# Shaping a minibinder against a peptidase C51 domain-containing protein

The surface covered by this binder is built from short helical stretches of the target, their neighbouring loops and the end of the chain. It mixes hydrophobic side chains with polar groups and exposed backbone. The target is a peptidase C51 domain-containing protein from Sphingobacteriaceae, and its partner is an 84-residue minibinder.

Target sequence, possibly one domain of the protein: MKTSQFIVSAAEWYNGRTEKTGNAGFHDPSFEKELKSVGWYKGLAWCAFFTKLIYTKAYASVPLSSVIRNRFNGGALATYNNAKADGILKVSDVPAVGAIAVWQHGSSSAGHVGIVKSFDLKTNTMHCIEGNTNASGSREGDQVAIKARTIKRARTASGLNLKGFILPIEL

Starting binder: SIEDTARHFIPNSLRLFRRGQNTSAQVVSNFIAAAELLLQRIRDREIRRLIRELIRALERFRADPSERNRRAVIRALERLVRAL

Folding the sequences together gives this model.
């Protein structure tokens, strides 16, 4: 199995996991324990901890595990900036299966991430497996869900603006 | 491919070390981990020898981040760029 395919499968396994109301932890105690193992604690935004968890699993048996442990964190933009500065995992403007899509909220220091499950450049669409997001029609970002996302679009003052992609290394 | 990973990683590392930035021991350990992955997967005997030389240079630089040891890392990276 390609590492990119493993990343997607591992992330998709968690599809539907939900936070308890009021940021009171997770309904699945096993999932909560796993997020804590990568540095999450109750009250923190967890989209980037989710991607860190999945990449930790993907590289657990190789020396690259230390790069994931030390350079990924709970900040979407901080994780992207670390990857770009280090040049160990490639950063790209083009999606790839298993890559981490990284968005900035407006021009702020806040961001969002998801794992690219699939994409189609002709339709300008990708599907991302995301933690701390919503199901279609939900108003709260409280679950792992698969979201349709536009690849290229105009920058907005208040919305998600794509920064790029962190690409996996195939083992 | 692992060769494509090497063709991305090695030139990027060369540019970073050439910029003269002092690199913390933890960051250098991450470069060593990436180089060890390459060593585990690349089969070409000469490329493997050059990766081992890079790892030794990185270890010396981690232990003593002098200009001399930084340049030794740069030279090891340059040899790999030519071989890849």
């Amino acid at each position: 199995m390609k590492t990119s395919q493993f990343i997607v499968s591992a992330a998709e396994w968690y599809n539907g996991r939900t936070e308890k109301t009021g940021n009171a932890g997770f309904h699945d105690p096993s999932f909560e324990k796993e997020l804590k193992s990568v540095g999450w604690y109750k009250g923190l935004a967890w989209c980037a901890f989710f991607t860190k968890l999945i990449y930790t699993k993907a590289y657990a048996s190789v020396p690259l595990s230390s790069v994931i442990r030390n350079r990924f964190n709970g900040g979407a933009l901080a994780t992207y900036n670390n990857a770009k500065a280090d040049g160990i995992l490639k950063v790209s403007d083009v999606p790839a299966v298993g890559a981490i899509a990284v968005w900035q909220h407006g021009s702020s220091s806040a961001g969002h991430v998801g794992i690219v499950k699939s994409f189609d450049l002709k339709t300008n669409t990708m599907h991302c497996i995301e933690g701390n997001t919503n199901a279609s029609g939900s108003r709260e970002g409280d679950q792992v869900a698969i979201k349709a996302r536009t690849i290229k679009r105009a920058r907005t003052a208040s919305g998600l603006n794509l920064k790029g992609f962190i690409l996996p290394i195939e083992l | 491919s692992i060769e494509d990973t090497a063709r991305h990683f090695i030139p990027n590392s060369l540019r970073l070390f050439r910029r003269g930035q002092n690199t913390s021991a933890q960051v250098v350990s991450n470069f060593i981990a990436a180089a060890e992955l390459l060593l585990q997967r690349i089969r070409d005997r000469e490329i493997r020898r050059l990766i081992r030389e890079l790892i030794r240079a990185l270890e010396r630089f981690r232990a003593d981040p002098s200009e001399r040891n930084r340049r030794a890392v740069i030279r090891a990276l340059e040899r790999l760029v030519r071989a890849l």

All structures and outcomes are computed rather than measured, with each effect drawn from a comparison of predicted interfaces. Every trial modifies the template, meaning the best design so far, and is judged against it. Target residues are labelled as such, and all others belong to the binder.

## Helix contacts with the target's loops

Trial 1 makes two swaps in the starting binder, H8Y and R41Y. In helix 1, H8 hydrogen-bonds to the backbone of target G87 and touches target K90. In helix 2, R41 rests against target L171 and hydrogen-bonds to its backbone.

The pair is predicted to bind far better and becomes the template. Both hydrogen bonds disappear, but Y8 lies against target G87 and K90, Y41 spans target V62 and L171, and L37 reaches target I169. Broad aromatic packing may suit these sites, though neither swap can be credited alone.

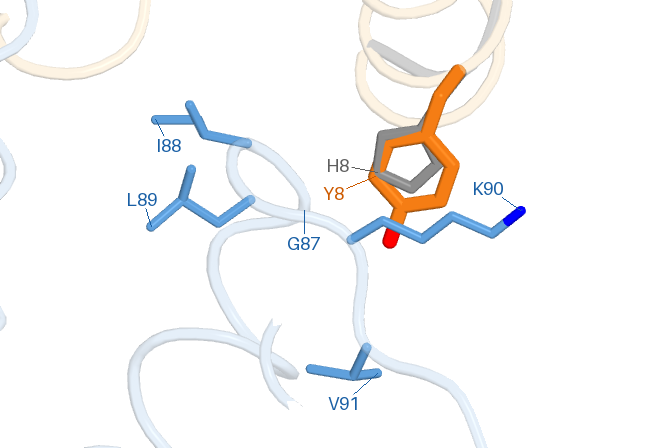
H8Y beside target G87 to V91, with the old side chain gray, the new one orange and target residues blue. In every panel, a dashed line is a polar contact in that particular model; the description keeps to bonds found in a majority of the models.

Trial 2, Y8L, replaces the ring that touches target G87 and K90. The modelled interaction gets much weaker. The binder can no longer be placed reliably, so there are no contacts to interpret, but hydrophobicity alone seems insufficient here.

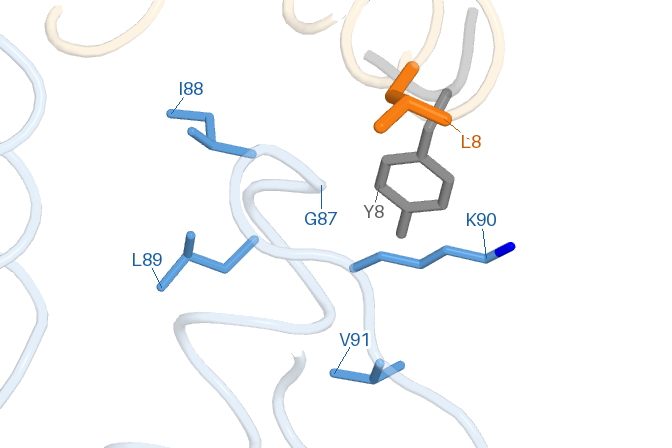
Y8L beside the target loop from G87 to V91.

Trial 3 combines F9D in helix 1 with A34I in helix 2, where both original residues touch target I88. This variant comes out far behind in the prediction, and its placement is uncertain. Aspartate may bring charge to a hydrophobic contact, or isoleucine may crowd a tight space; the trial cannot separate the two.

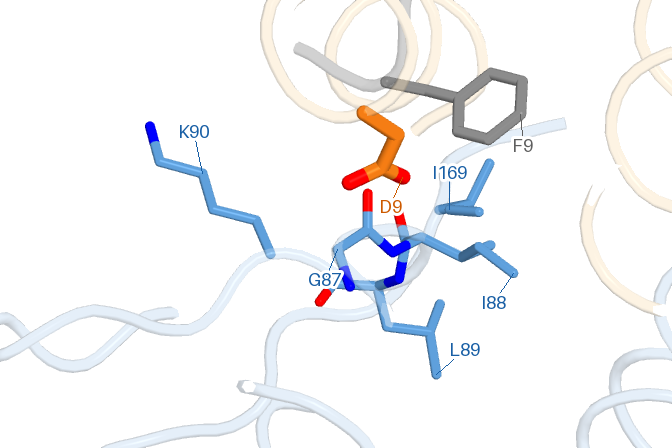
F9D near target I88 and I169, with the variant laid onto the template's pose.

Trial 4, F31R, changes another helix 2 residue that leans on target I88. By the model, the design is much more likely to bind, and R31 joins the template. Arginine hydrogen-bonds to the backbone of target D86. Elsewhere, Y8 gains contact with target I88, N12 meets target G87, and N30 hydrogen-bonds to target N70. A long hydrogen-bond donor may help seat both helices.

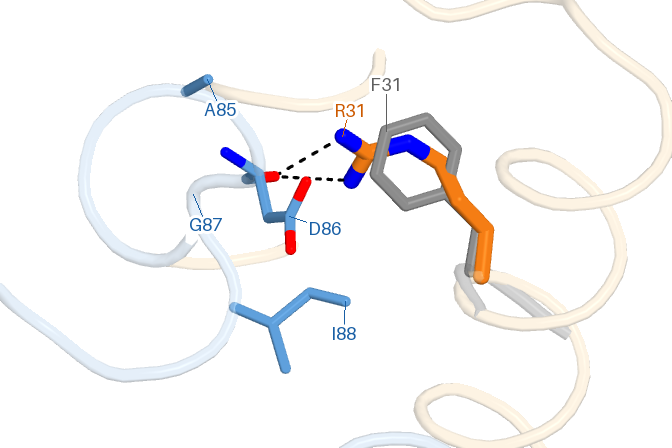
F31R beside target A85, D86, G87 and I88.

## The flanks of the interface

Trial 5 is L16N, at a helix 1 position that only grazes target A85 and D86. The predicted effect is negative. N16 does hydrogen-bond to the backbone of target A85, and N22 gains contact with that residue. Perhaps the new bond fails to repay the cost of taking water away from an amide.

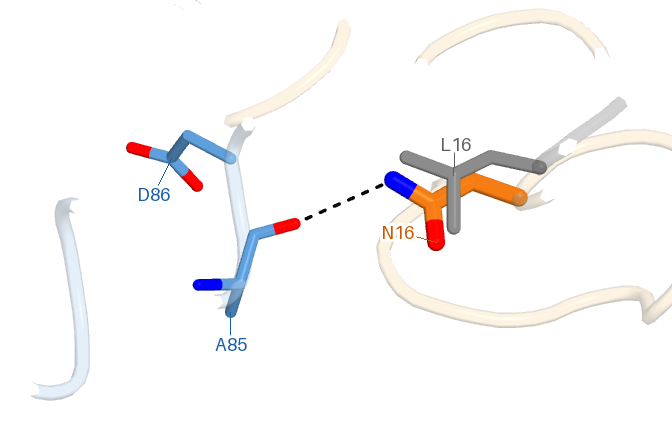
L16N next to target A85 and D86.

In trial 6, Y41V replaces the ring spanning target V62 and L171. Predicted binding is far worse. Valine keeps no stable contact with the target, and A34 loses target I88. The short, branched side chain probably lacks the necessary reach.

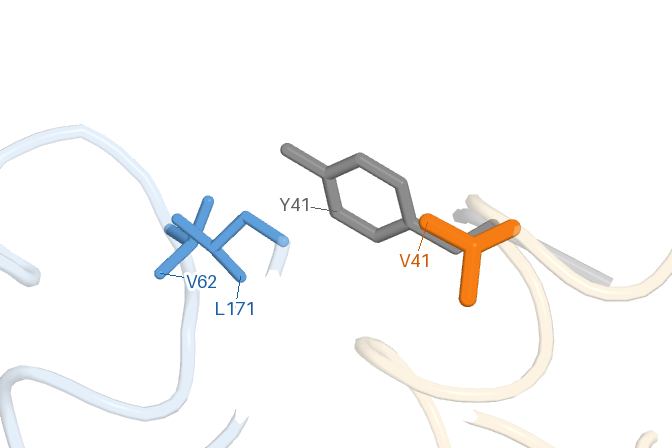
Y41V with target V62 and L171.

Trial 7 pairs Y8N with L16N. Y8 now touches target G87, I88 and K90, while L16 brushes target A85 and D86. The modelled interaction weakens greatly. N8 and N16 hydrogen-bond to the backbones of target G87 and A85, respectively, but N8 packs only against target K90. Since L16N alone costs less, losing the ring's broad contact probably adds to the damage.

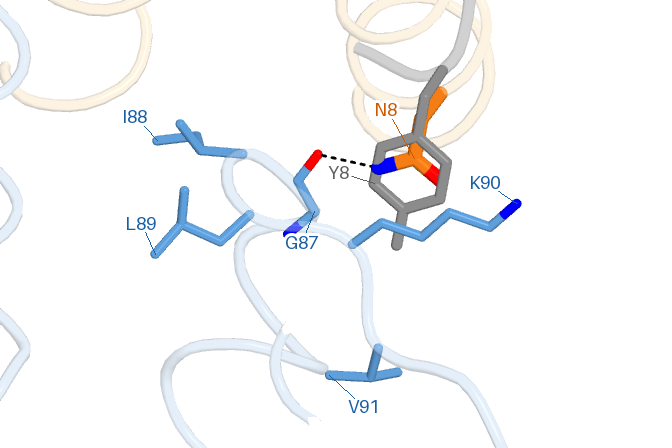
Y8N beside target residues G87 to V91.

## Helix 2 and the binder's tail

Trial 8, N30S, shortens a helix 2 residue that touches target V67 and hydrogen-bonds to target N70. It comes out ahead in the prediction and is carried forward. S30 gives up that bond, keeps target V67 and adds target R71. N22 gains target A85, while L37 loses target L171 and Q40 loses target P63. A smaller side chain may fit more comfortably against the target helix.

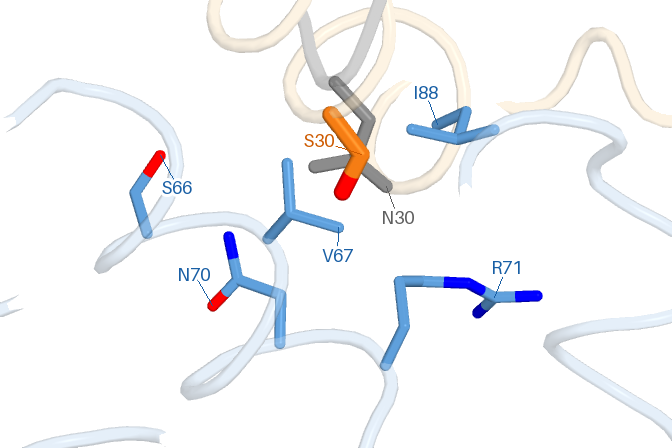
N30S among target residues including V67, N70 and R71.

Trial 9, L84Q, alters the binder's terminal residue, which has no lasting contact with the target. The model makes this variant much less likely to bind. Q84 has no stable contact either. N12 loses target G87 and Y41 loses target V62, while Q26 gains target N70 and Q40 regains target P63. Local contacts do not explain the result; an effect on the binder's own fold is possible.

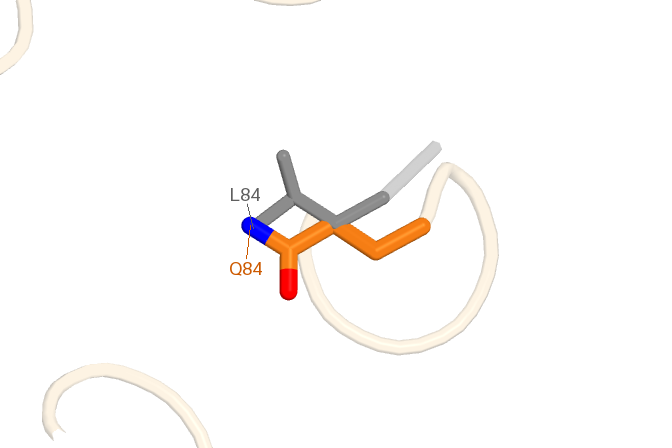
L84Q, with no target residue close enough to be drawn.

## Around target A85, D86 and the hydrophobic patch

Trial 10 combines L16M and L37I. L16 skims target A85 and D86, while L37, in helix 2, nestles against target V62, L64 and I169. The predicted effect is strongly negative. M16 makes fuller contact with target A85 and D86, but I37 loses target I169, Y8 loses target I88 and S30 loses target R71. Isoleucine's branch near the backbone may fit poorly, although methionine could also be responsible.

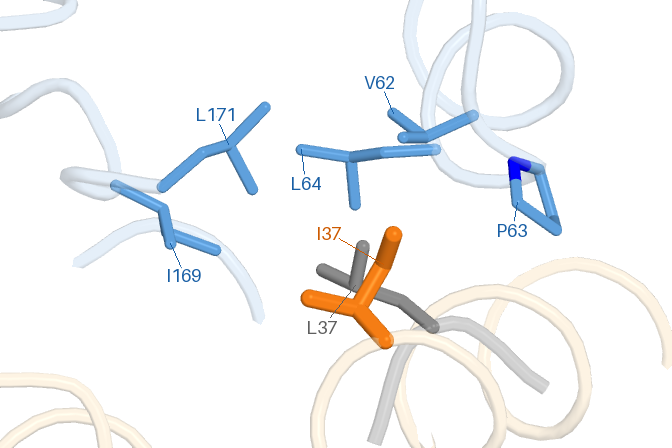
L37I among target V62, P63, L64, I169 and L171.

Trial 11 tries L16Q at the same light contact with target A85 and D86. The design is predicted to bind worse. Q16 hydrogen-bonds to the backbone of target A85, and S30 loses target R71. Both amides tried here make this bond and still fall behind, suggesting that leucine offers something else, perhaps support for the binder's structure.

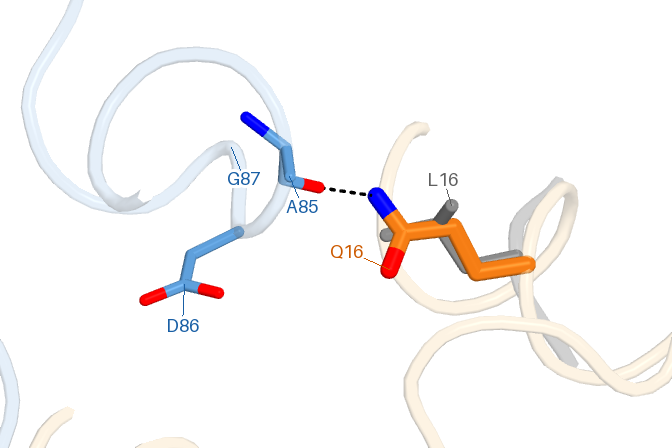
L16Q beside target A85, D86 and G87.

Trial 12 joins L16I with R31G. L16 lightly touches target A85 and D86, and R31 hydrogen-bonds to the backbone of target D86. The variant falls far behind in the prediction. I16 remains marginal, while G31 loses the bond and only grazes target I88. N22 and S30 lose their packing, though Q26 gains target N70. Removing arginine and loosening the helix with glycine is a plausible cause, but that swap is not isolated.

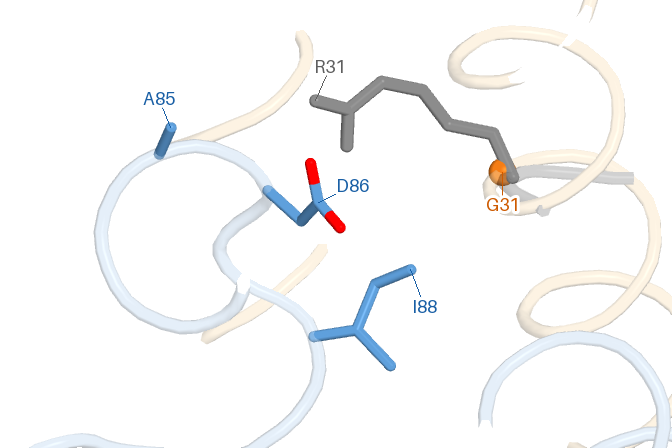
R31G near target A85, D86 and I88.

## The polar edge at target N70 and R71

Trial 13, Q26M, changes a helix 2 residue that scarcely reaches target N70. Predicted binding is about the same, so the template stays. M26 rests against target N70 and L37 regains target L171, but these added contacts apparently count for little.

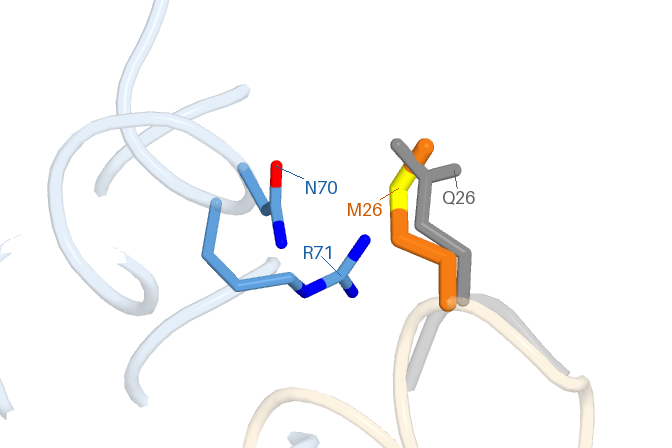
Q26M beside target N70 and R71.

Trial 14 makes V27K next door, where valine brushes target R71 and D86. It comes out roughly level in the prediction and is not kept. K27 lies against target R71, bringing two positive charges close. L37 regains target L171, while N22 loses packing against target A85 and S30 loses target V67. Gains and penalties may cancel.

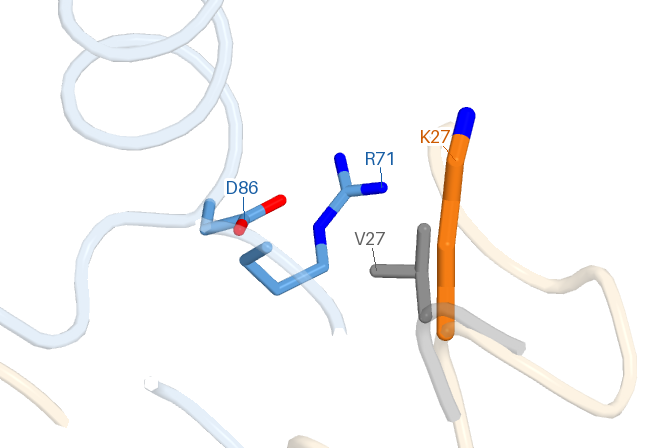
V27K with target R71 and D86.

## Packing around target I88 and I169

Trial 15 combines Y8I and L37I. Y8 covers target G87, I88 and K90, and L37 meets target V62, L64 and I169. The design is far less likely to bind, by the model, and no dependable arrangement emerges. Isoleucine may reproduce neither the ring's flat face nor leucine's shape, but the separate effects are unknown.

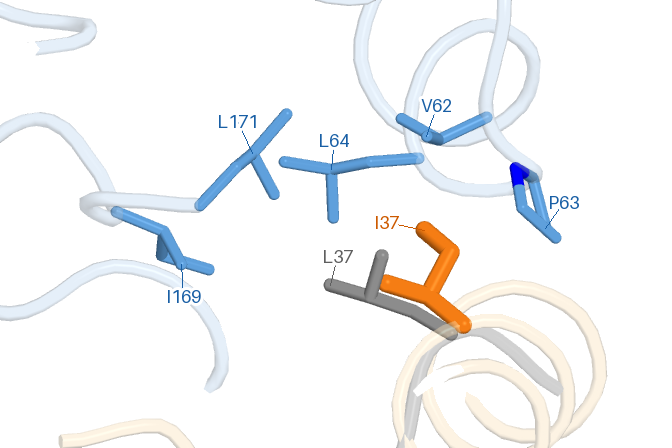
L37I near target V62, L64 and I169, with the variant laid onto the template's pose.

Trial 16, A34G, removes the methyl group that touches target I88. The modelled interaction becomes much weaker. G34 hardly reaches that residue, Y8 loses it too, N12 loses target G87, and N22 loses its hydrogen bond to the backbone of target A85. Q26 gains packing and a hydrogen bond with target R71, and S30 meets target D86, without compensating. Alanine probably both fills a small space and steadies the helix.

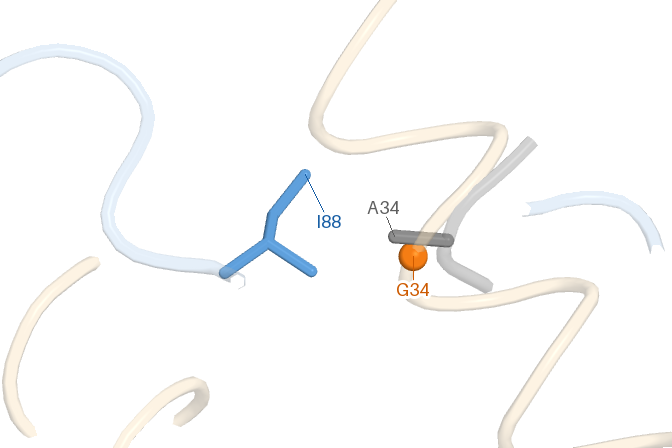
A34G beside target I88.

## The interface as a whole

The best design carries H8Y, N30S, F31R and R41Y. It is predicted to bind far better than the starting binder, and its interface is modelled with confidence.

Final binder: SIEDTARYFIPNSLRLFRRGQNTSAQVVSSRIAAAELLLQYIRDREIRRLIRELIRALERFRADPSERNRRAVIRALERLVRAL

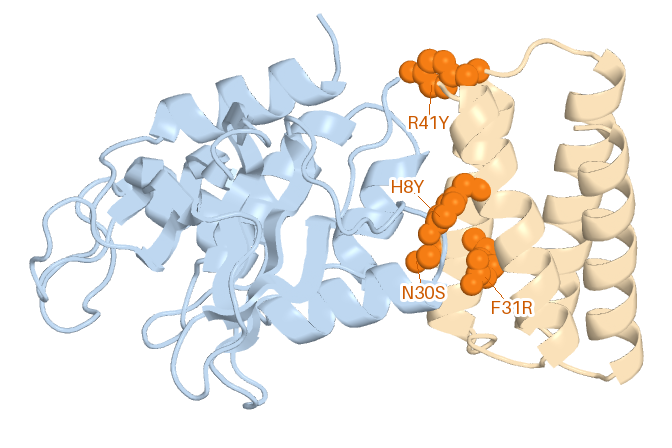
The final complex, with the target pale blue, the binder pale orange and the side chains that differ from the start as orange spheres.

The predictions favor close packing around target I88, supplied by Y8, F9 and A34. Position 8 does best with tyrosine's broad ring, and position 34 with alanine. On the neighbouring hydrophobic patch, L37 covers target V62, L64 and I169, while the large aromatic Y41 reaches target V62 and L171. The case for keeping F9 and L37 is less direct, since each is changed only alongside another residue.

Around this core, the model favors a long donor, arginine, at position 31 to reach the backbone of target D86, and a small serine at position 30 against target V67 and R71. Positions 26 and 27 tolerate the swaps tried.

The predictions argue against smaller, nonaromatic side chains at positions 8 and 41, glycine at 34, and amides in place of L16 or L84, even though those leucines make little or no contact with the target. An extra backbone hydrogen bond is not enough by itself to improve predicted binding; the favored designs combine such bonds with well-fitted packing.